Mutating a minibinder against a Dyadobacter plasmid stabilization protein

The starting design is an 85-residue helical minibinder that rests mainly its second and third helices against its target, a plasmid stabilization system protein from Dyadobacter. All structures and binding outcomes here are computed predictions, not measurements.

Target sequence: MVNKHYQILWDTVALVQFKEIFVYIRKDSYQNALKVKNRIVKCVDNLKSEPRRYKPDQFRLDGDKAFRSFEVYNIRITYFIDDANLKVNIIRVWSTKQEPLTY

Starting design: MSEEEIKKLSKKEQKKAWQEVFDFMIEIGAQKEGIVSFMKFVYRFAGADDEGLKNLIDESLKNPDGLSDKQIKEMIQLVLDVSFN

This is the structural model for those sequences.
């Protein structure tokens, strides 16, 4: 049985957010920054074969079920599944210790 | 720092900011297609007008995994040098 394999693409906003979070944590602990980075990267990598592993994002106003999210520690990762092009677009990487924002 | 905040910086500072983002993409193991796609974004962000570089990026997007890691790093430097010269 051949499963579909998706490519992971990082949206500019998500990439900058992820970098900023890594830098913020690194100020206190390089080891913790690496742990957070590695866990996010691993969870994102799993989306290559399981793009629907996580539930639709409750903060997406239009209810589009192609928008999904998960949390790693206190960080929410939001992504969009583009089935037509076999791509998963990582669109936000964001601290949950702030007020939840809709999009 | 947002795209708009970066746009307000000097070209030298913009180049450094985008260099740091490319470095982070390599560190997190971003796929080659993603990195080459981001090259196209940075080219457009800078308002670059170098047909040879534009064609190189577009051709690389047809088979990004055919590029070696060394070629990816060389292309990143070329994009940054041309776009923010």
């Amino acid at each position: 049985m051949v499963n579909k394999h998706y490519q992971i693409l990082w949206d500019t906003v998500a990439l900058v957010q992820f970098k900023e979070i890594f830098v913020y944590i690194r100020k206190d602990s390089y080891q913790n920054a690496l742990k957070v980075k590695n866990r996010i990267v691993k969870c994102v990598d799993n989306l290559k074969s399981e793009p629907r592993r996580y539930k639709p994002d409750q903060f997406r106003l239009d209810g589009d079920k192609a928008f999904r999210s998960f949390e790693v520690y206190n960080i929410r990762i939001t992504y969009f599944i583009d089935d037509a092009n076999l791509k998963v677009n990582i669109i936000r990487v964001w601290s949950t210790k702030q007020e939840p924002l809709t999009y | 720092m947002s795209e708009e905040e970066i746009k307000k910086l000097s070209k030298k500072e913009q180049k450094k900011a985008w260099q740091e983002v490319f470095d982070f993409m390599i560190e997190i193991g971003a796929q080659k297609e993603g990195i080459v796609s981001f090259m196209k974004f940075v080219y457009r962000f800078a308002g670059a007008d170098d047909e040879g570089l534009k064609n190189l990026i577009d051709e690389s997007l047809k088979n990004p995994d055919g590029l070696s890691d060394k070629q990816i790093k060389e292309m990143i430097q070329l994009v940054l040098d041309v776009s923010f010269n």

On the binder's second helix, Val21, Phe24, Met25 and Ile28 cover a largely hydrophobic target patch that includes Trp10, Leu15, Phe18, Phe22 and Val41. On its third, Phe38 and Phe41 lean on target Thr12. Polar contacts surround this core: binder Glu27 and Glu33 form salt bridges with target Lys37 and Lys87 respectively, and binder Gln31 hydrogen-bonds to the backbone of target Ile8.

Each candidate is made from the baseline, the best design so far, and compared with it. Mutations are always in the binder.

1. Problem: Is predicted binding better after mutating glutamate 27 to aspartate, phenylalanine 38 to methionine and arginine 44 to lysine, or not? Solution: Better, yes. The shorter Asp27 keeps the salt bridge to target Lys37 but stops packing against it. Met38 stays on target Thr12 without Phe38's contact with target Leu15, and position 44 has no lasting contact either way. These contacts do not explain the gain, and no single mutation can be credited. All three enter the baseline.

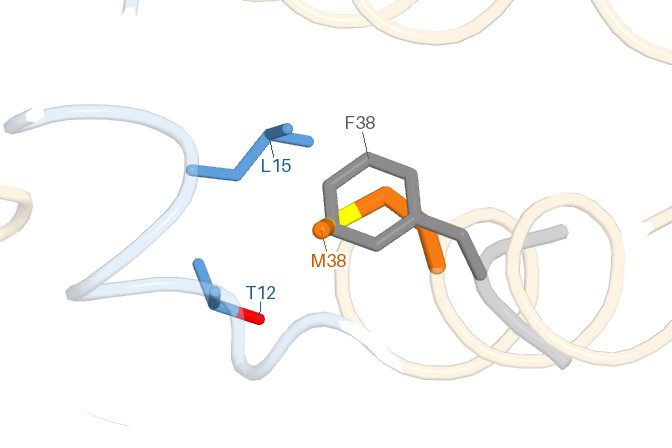
Phenylalanine 38 to methionine, with the old side chain gray, the new one orange, and target Thr12 and Leu15 blue. In every panel, a dashed line is a polar contact in that particular model; a bond that most other predictions lack is treated as absent in the text.

2. Problem: If the baseline acquires glycine 34 to phenylalanine, which direction would modelled binding move? Solution: Far downward, most likely. Gly34, in the third helix, just grazes target Leu9, and with Phe34 the binder has no reliable placement. There is probably too little room for a ring beside this target strand.

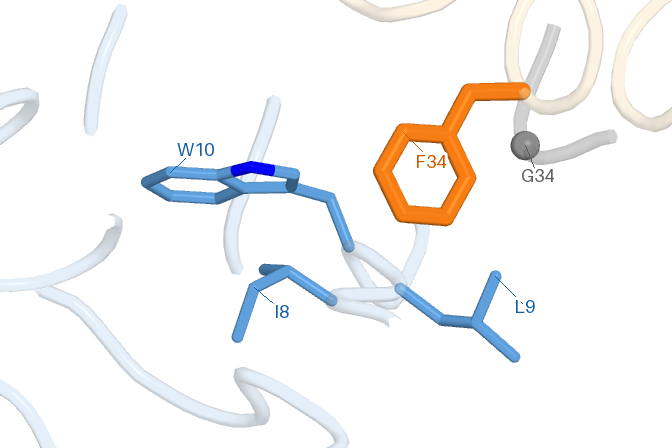
Glycine 34 to phenylalanine, beside target Ile8, Leu9 and Trp10.

3. Problem: Is the target predicted to be bound less tightly after phenylalanine 24 to arginine and isoleucine 28 to glutamine? Solution: Yes, far less tightly. In the baseline, Phe24 lies against target Leu15, Phe18, Lys19 and Phe22, and Ile28 against target Trp10, Phe18, Lys37 and Val41. No dependable complex emerges for the candidate, plausibly because charged and polar groups are costly to bury in this patch.

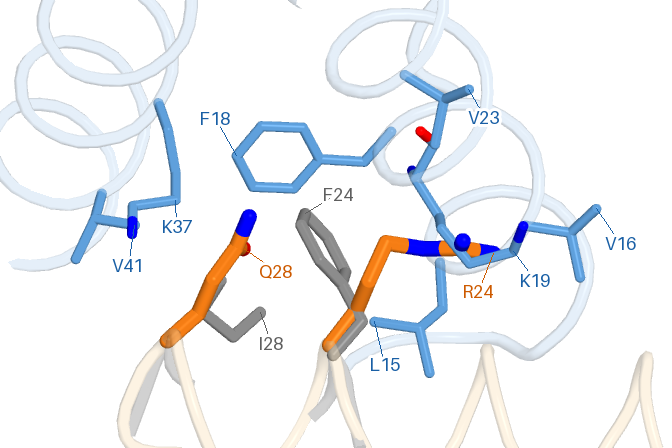
Isoleucine 28 to glutamine and phenylalanine 24 to arginine, overlaid on the baseline's pose near target Leu15, Phe18, Lys19 and Lys37.

4. Problem: Does isoleucine 28 to methionine improve computed binding, or not? Solution: It does not; binding is predicted to be worse. Met28 keeps target Trp10 and Phe18 and reaches Leu15, but lets go of target Lys37 and Val41. Hydrophobicity alone seems insufficient here: branched isoleucine may fill the site better than a flexible, unbranched chain.

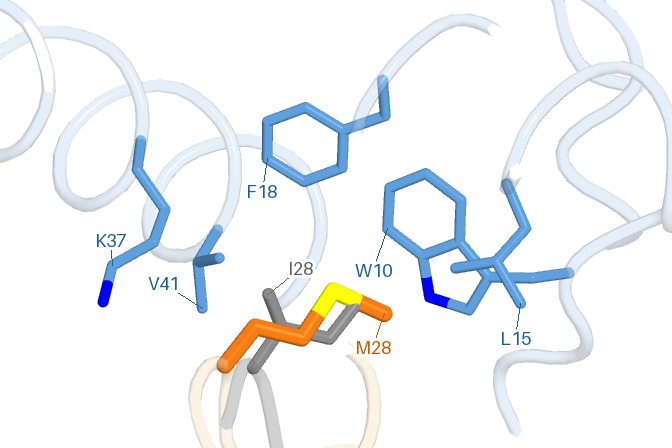
Isoleucine 28 to methionine, among target Trp10, Leu15, Phe18, Lys37 and Val41.

5. Problem: Suppose the baseline takes methionine 25 to isoleucine, aspartate 27 to isoleucine and isoleucine 28 to valine. Where would predicted binding go? Solution: Sharply downward. The original residues supply contact with target Leu15, the salt bridge to target Lys37 and packing around target Trp10; the candidate's position is uncertain. Removing the charge and shortening residue 28 could both hurt, but their effects cannot be separated.

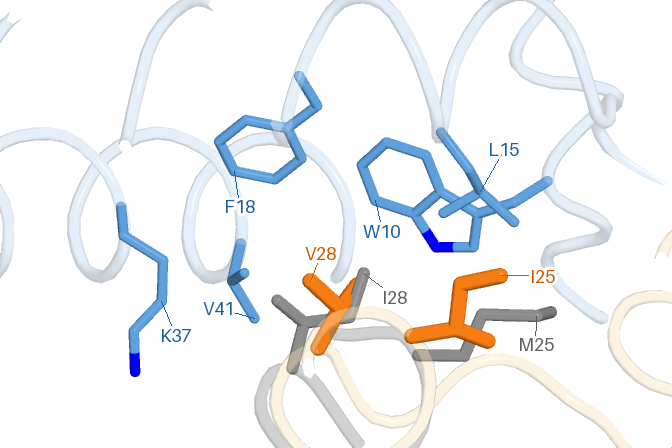
Isoleucine 28 to valine and methionine 25 to isoleucine, with target Trp10, Leu15, Phe18, Lys37 and Val41.

6. Problem: Will the modelled hold on the target loosen after phenylalanine 24 to histidine? Solution: Yes, it loosens. Phe24's packing around target Phe18 and Phe22 gives way to an uncertain placement. Histidine is also aromatic, but smaller and more polar, which suggests that this site prefers a nonpolar ring.

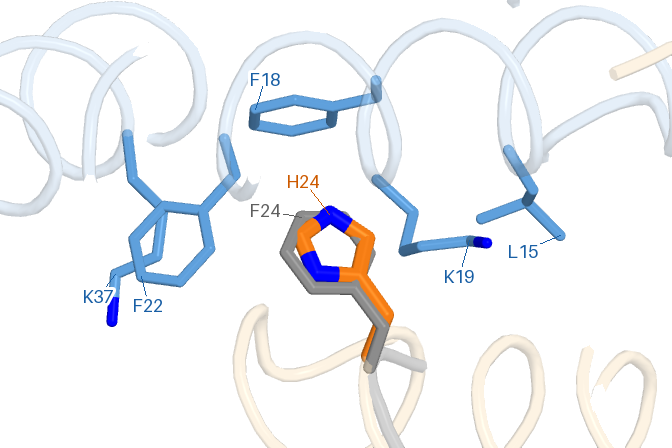
Phenylalanine 24 to histidine, with target Leu15, Phe18, Lys19, Phe22 and Lys37.

7. Problem: Is binding expected to be better after valine 36 to leucine, serine 60 to alanine and glutamine 77 to glutamate, or not? Solution: Not better; about the same. These positions, in the third, fourth and fifth helices, make no persistent target contact before or after, which probably explains the indifference. The baseline stays as it is.

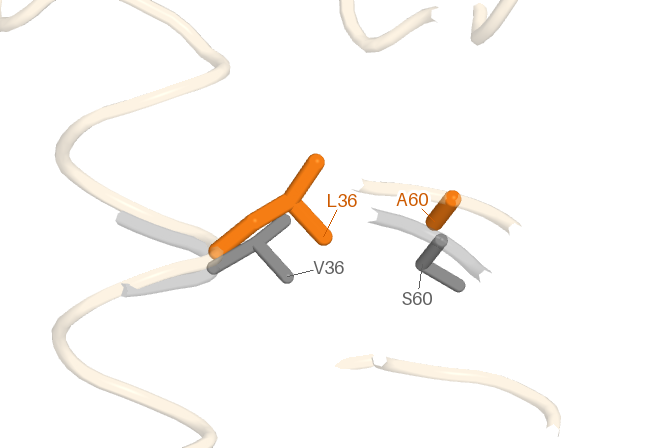
Valine 36 to leucine and serine 60 to alanine, with no target residue near enough to draw.

8. Problem: With tryptophan 18 to threonine and glutamate 20 to aspartate, which way would computed binding move? Solution: Downward, most likely. On the binder's second helix, Thr18 loses tryptophan's contact with target Thr12, and Asp20 only brushes target Lys19, where glutamate forms a salt bridge. Binder Val21 also leaves target Leu15, and binder Gln31 loses its hydrogen bond to target Ile8. Both replacements may simply be too short.

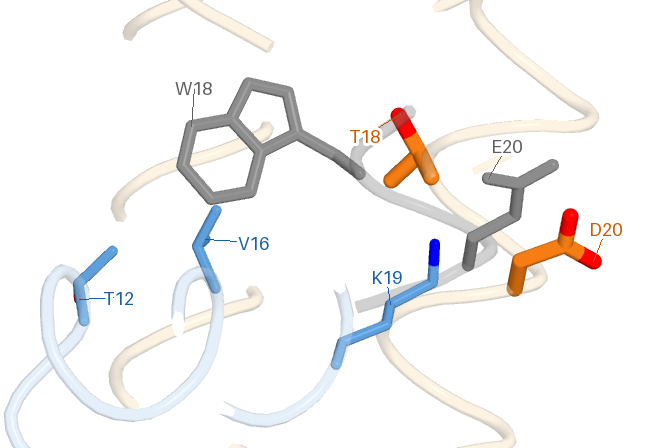
Glutamate 20 to aspartate and tryptophan 18 to threonine, with target Thr12, Val16 and Lys19.

9. Problem: Will predicted binding be weaker after glutamine 31 to arginine and phenylalanine 41 to arginine? Solution: Yes, much weaker. From its loop, Gln31 rests on target Gln7 and bonds to the Ile8 backbone, while binder Phe41 covers target Thr12. The candidate cannot be placed with confidence. Long, charged side chains may fit poorly at either site or both.

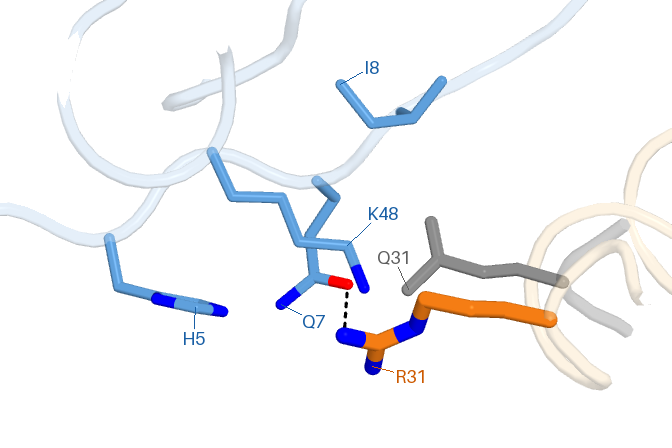
Glutamine 31 to arginine, near target His5, Gln7, Ile8 and Lys48.

10. Problem: Is modelled binding better after glutamate 20 to tyrosine and glutamine 31 to tyrosine, or not? Solution: No, it is far worse, and no trustworthy arrangement emerges. Neutral tyrosine cannot replace binder Glu20's salt bridge to target Lys19, and a ring at position 31 may crowd the target strand at Gln7 and Ile8.

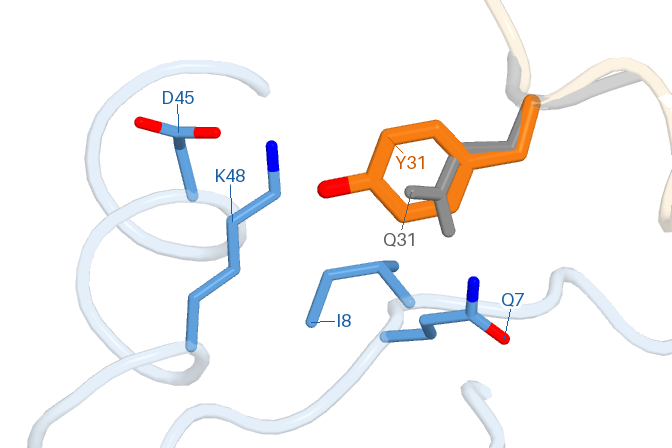
Glutamine 31 to tyrosine, overlaid on the baseline's pose near target Gln7, Ile8, Asp45 and Lys48.

11. Problem: If the baseline acquires tryptophan 18 to phenylalanine and glutamate 33 to aspartate, where is binding expected to head? Solution: Downward. Binder Trp18 contacts target Thr12, and binder Glu33 lies along target Leu9 while pairing with Lys87. With both shortened, the docking is uncertain. Each mutation preserves chemical class, so reach may matter at one or both positions.

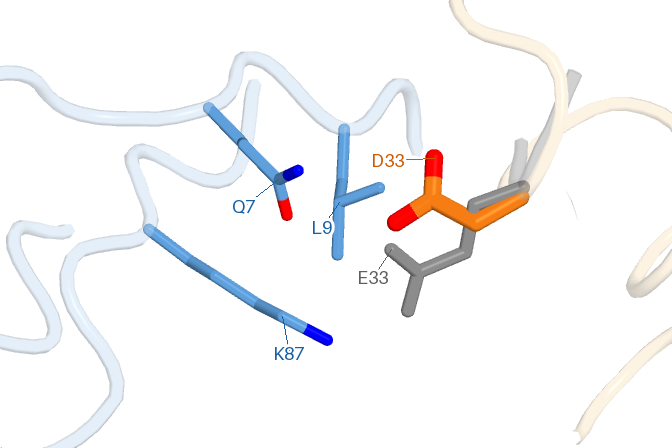
Glutamate 33 to aspartate, with target Gln7, Leu9 and Lys87.

12. Problem: Is the target predicted to be held less tightly after valine 21 to methionine, phenylalanine 24 to aspartate and methionine 38 to tyrosine? Solution: Yes, far less tightly, with no well-defined complex. Placing a carboxylate against target Phe18 and Phe22 is a likely cause, though the larger residues at 21 and 38 might also crowd target Leu15 and Thr12.

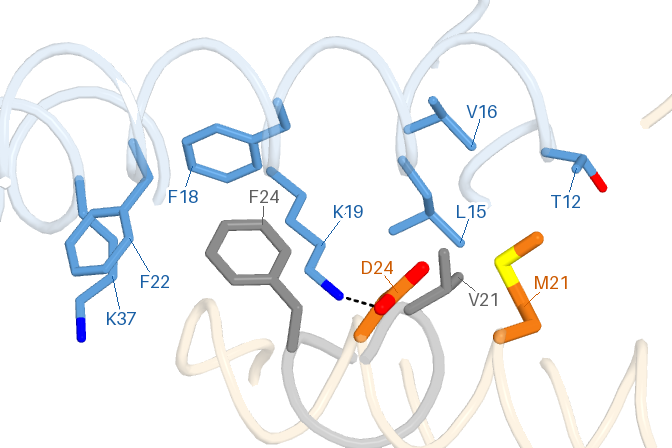
Phenylalanine 24 to aspartate and valine 21 to methionine, near target Leu15, Phe18, Lys19 and Phe22.

13. Problem: Do phenylalanine 24 to methionine and isoleucine 28 to leucine improve computed binding, or not? Solution: No, they make it much worse. Both replacements are hydrophobic, yet the binder no longer settles reliably over target Trp10, Phe18 and Phe22. This patch appears to select for shape as well as oiliness.

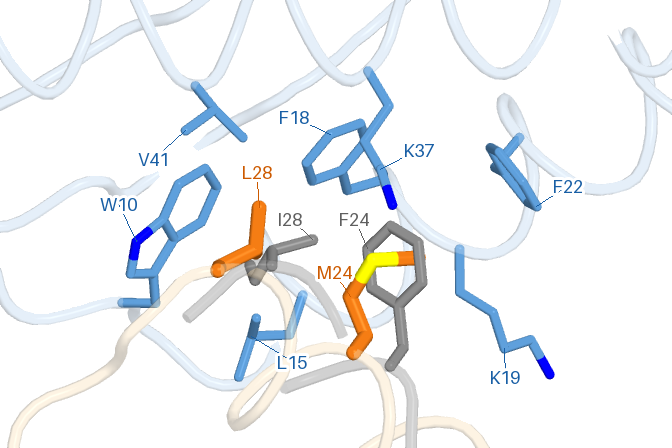
Phenylalanine 24 to methionine and isoleucine 28 to leucine, near target Trp10, Phe18, Phe22 and Val41.

14. Problem: Given valine 21 to tyrosine and phenylalanine 24 to histidine, which direction would predicted binding take? Solution: Steeply downward. Both original residues touch target Leu15, and the new contacts cannot be trusted. Histidine alone costs less in candidate 6, suggesting that bulky Tyr21 adds a penalty of its own.

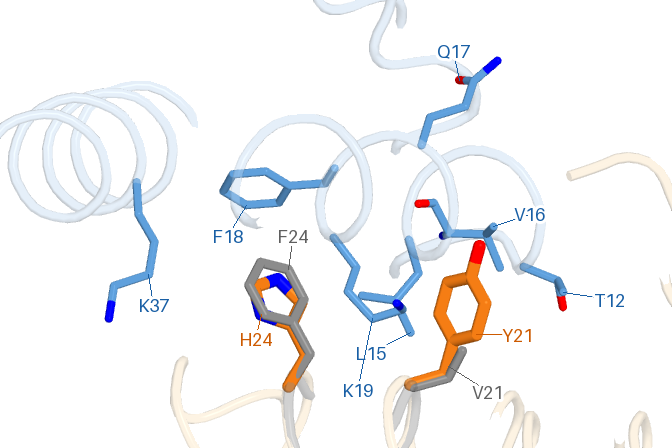
Phenylalanine 24 to histidine and valine 21 to tyrosine, overlaid on the baseline's pose near target Leu15, Val16, Phe18 and Lys19.

15. Problem: Will the target be bound less tightly after glycine 34 to serine? Solution: No, more tightly, the prediction says. Where glycine merely skims target Leu9, Ser34 nestles against it and hydrogen-bonds to the backbone of target Trp10. Together with candidate 2, this suggests room for a small polar group that can satisfy the strand's backbone, but not for a ring. Ser34 joins the baseline.

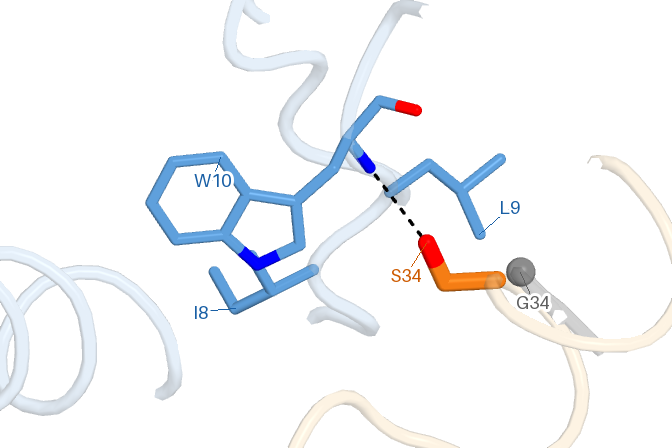
Glycine 34 to serine, beside target Ile8, Leu9 and Trp10.

16. Problem: Is modelled binding better after serine 2 to arginine, or not? Solution: Not better; essentially unchanged. Ser2, in the binder's opening loop, lightly touches target Glu20. Arg2 also reaches target Val13, Val16 and Gln17, but all these contacts are glancing and presumably add little. The mutation is not kept.

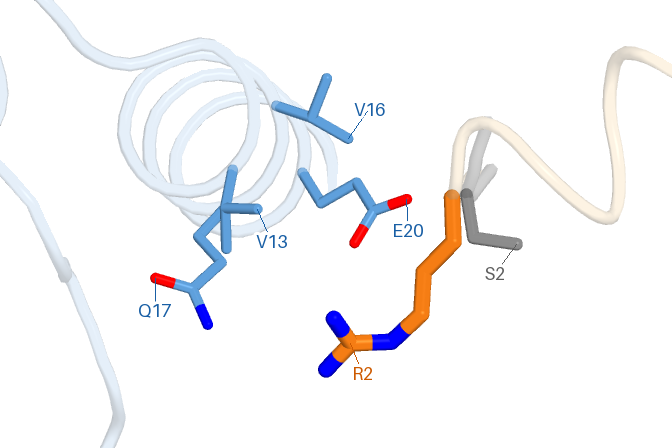
Serine 2 to arginine, with target Val13, Val16, Gln17 and Glu20.

17. Problem: If the baseline takes glutamine 31 to alanine and serine 37 to asparagine, which way would computed binding move? Solution: Upward, most likely. Ala31 gives up hydrogen bonds to target Gln7 and Ile8 and packing against Gln7 and Lys48, leaving only faint contact with the strand. Binder Asn37 newly grazes target Thr12, while binder Val21 and Ser34 lose their packing against target Leu15 and Leu9 respectively. The contacts do not account for the improvement. Both mutations are carried forward.

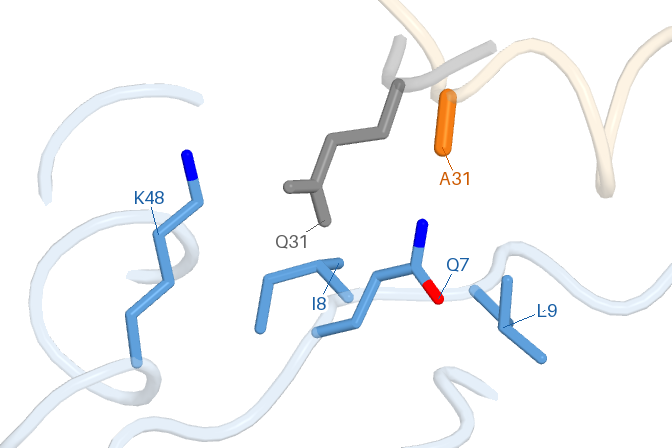
Glutamine 31 to alanine, with target Gln7, Ile8, Leu9 and Lys48.

18. Problem: Will predicted binding weaken after methionine 25 to phenylalanine and aspartate 65 to histidine? Solution: Yes, greatly. Residue 25 still sits against target Leu15, and loop residue 65 still just reaches target Gln7, so the contacts offer no explanation. A rigid ring at 25 might be too bulky, but that mutation is not tested alone.

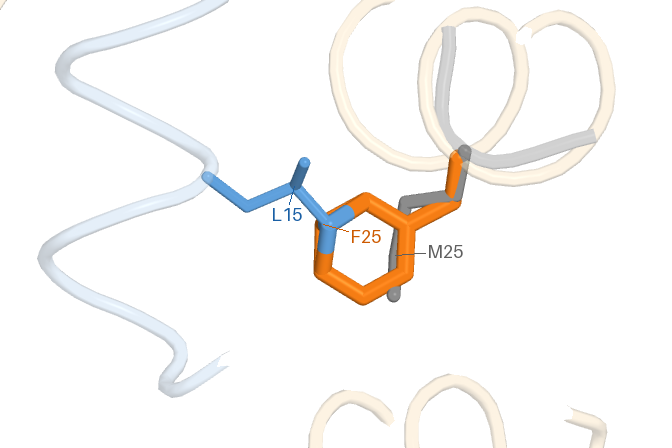
Methionine 25 to phenylalanine, beside target Leu15.

19. Problem: Is binding expected to be better after glutamate 3 to valine and methionine 25 to alanine, or not? Solution: Far better, yes. In the first helix, Val3 meets target Val16, whereas Glu3 has no steady partner, and Ala25 still contacts target Leu15. Binder Trp18 gains packing with target Thr12, and binder Val21 with target Leu15 and Val16. Meanwhile, binder Phe24 leaves target Leu15, and binder Ser2 loses a backbone hydrogen bond to target Glu20. The new nonpolar contact, closer seating allowed by alanine, or both may be responsible. Both mutations are kept.

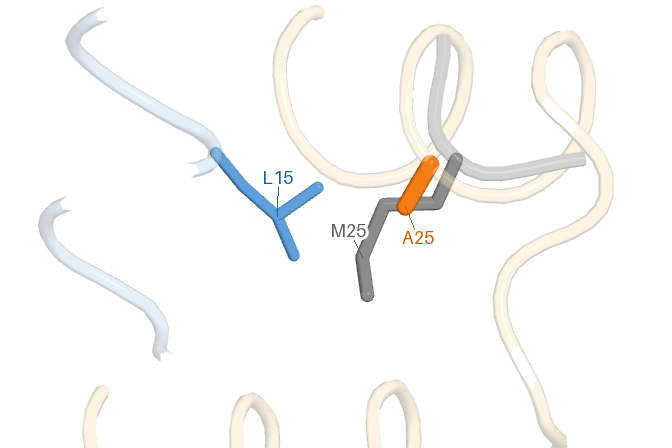
Methionine 25 to alanine, beside target Leu15.

Candidate 19 is the best design overall, with predicted binding far better than the start's. It carries the new residues Val3, Ala25, Asp27, Ala31, Ser34, Asn37, Met38 and Lys44.

Final sequence: MSVEEIKKLSKKEQKKAWQEVFDFAIDIGAAKESIVNMMKFVYKFAGADDEGLKNLIDESLKNPDGLSDKQIKEMIQLVLDVSFN

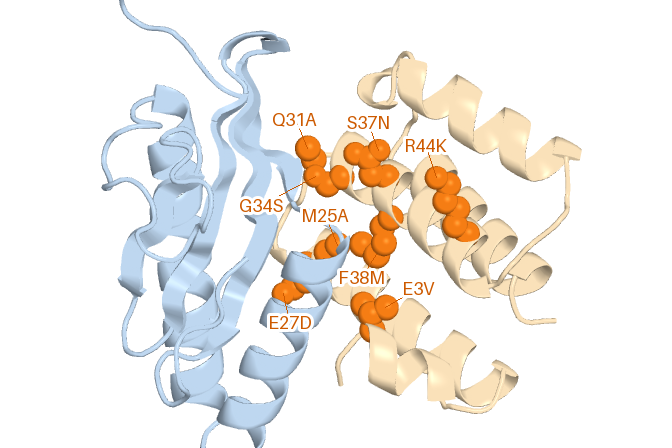
The whole final complex, with the target pale blue, the binder pale orange and side chains that differ from the start as orange spheres.

The predictions favor a closely fitted hydrophobic core: binder Phe24 against target Phe18 and Phe22, and binder Ile28 against target Trp10, Phe18 and Val41. Beside it, the best design covers target Thr12, Leu15 and Val16 with the small nonpolar Val3, Val21 and Ala25 and the larger Trp18, Met38 and Phe41, although none of these is tested alone.

Around the core, the predictions favor acidic binder residues at 20, 27 and 33, facing target Lys19, Lys37 and Lys87 respectively, and a serine at 34 that bonds to the target's Trp10 backbone. They argue against polar or differently shaped residues at 24 and 28 and against a ring at 34. Less certainly, since the mutations come in combinations, they also discourage bulk at binder positions 21, 25 and 31 and shortening at 18, 20 and 33.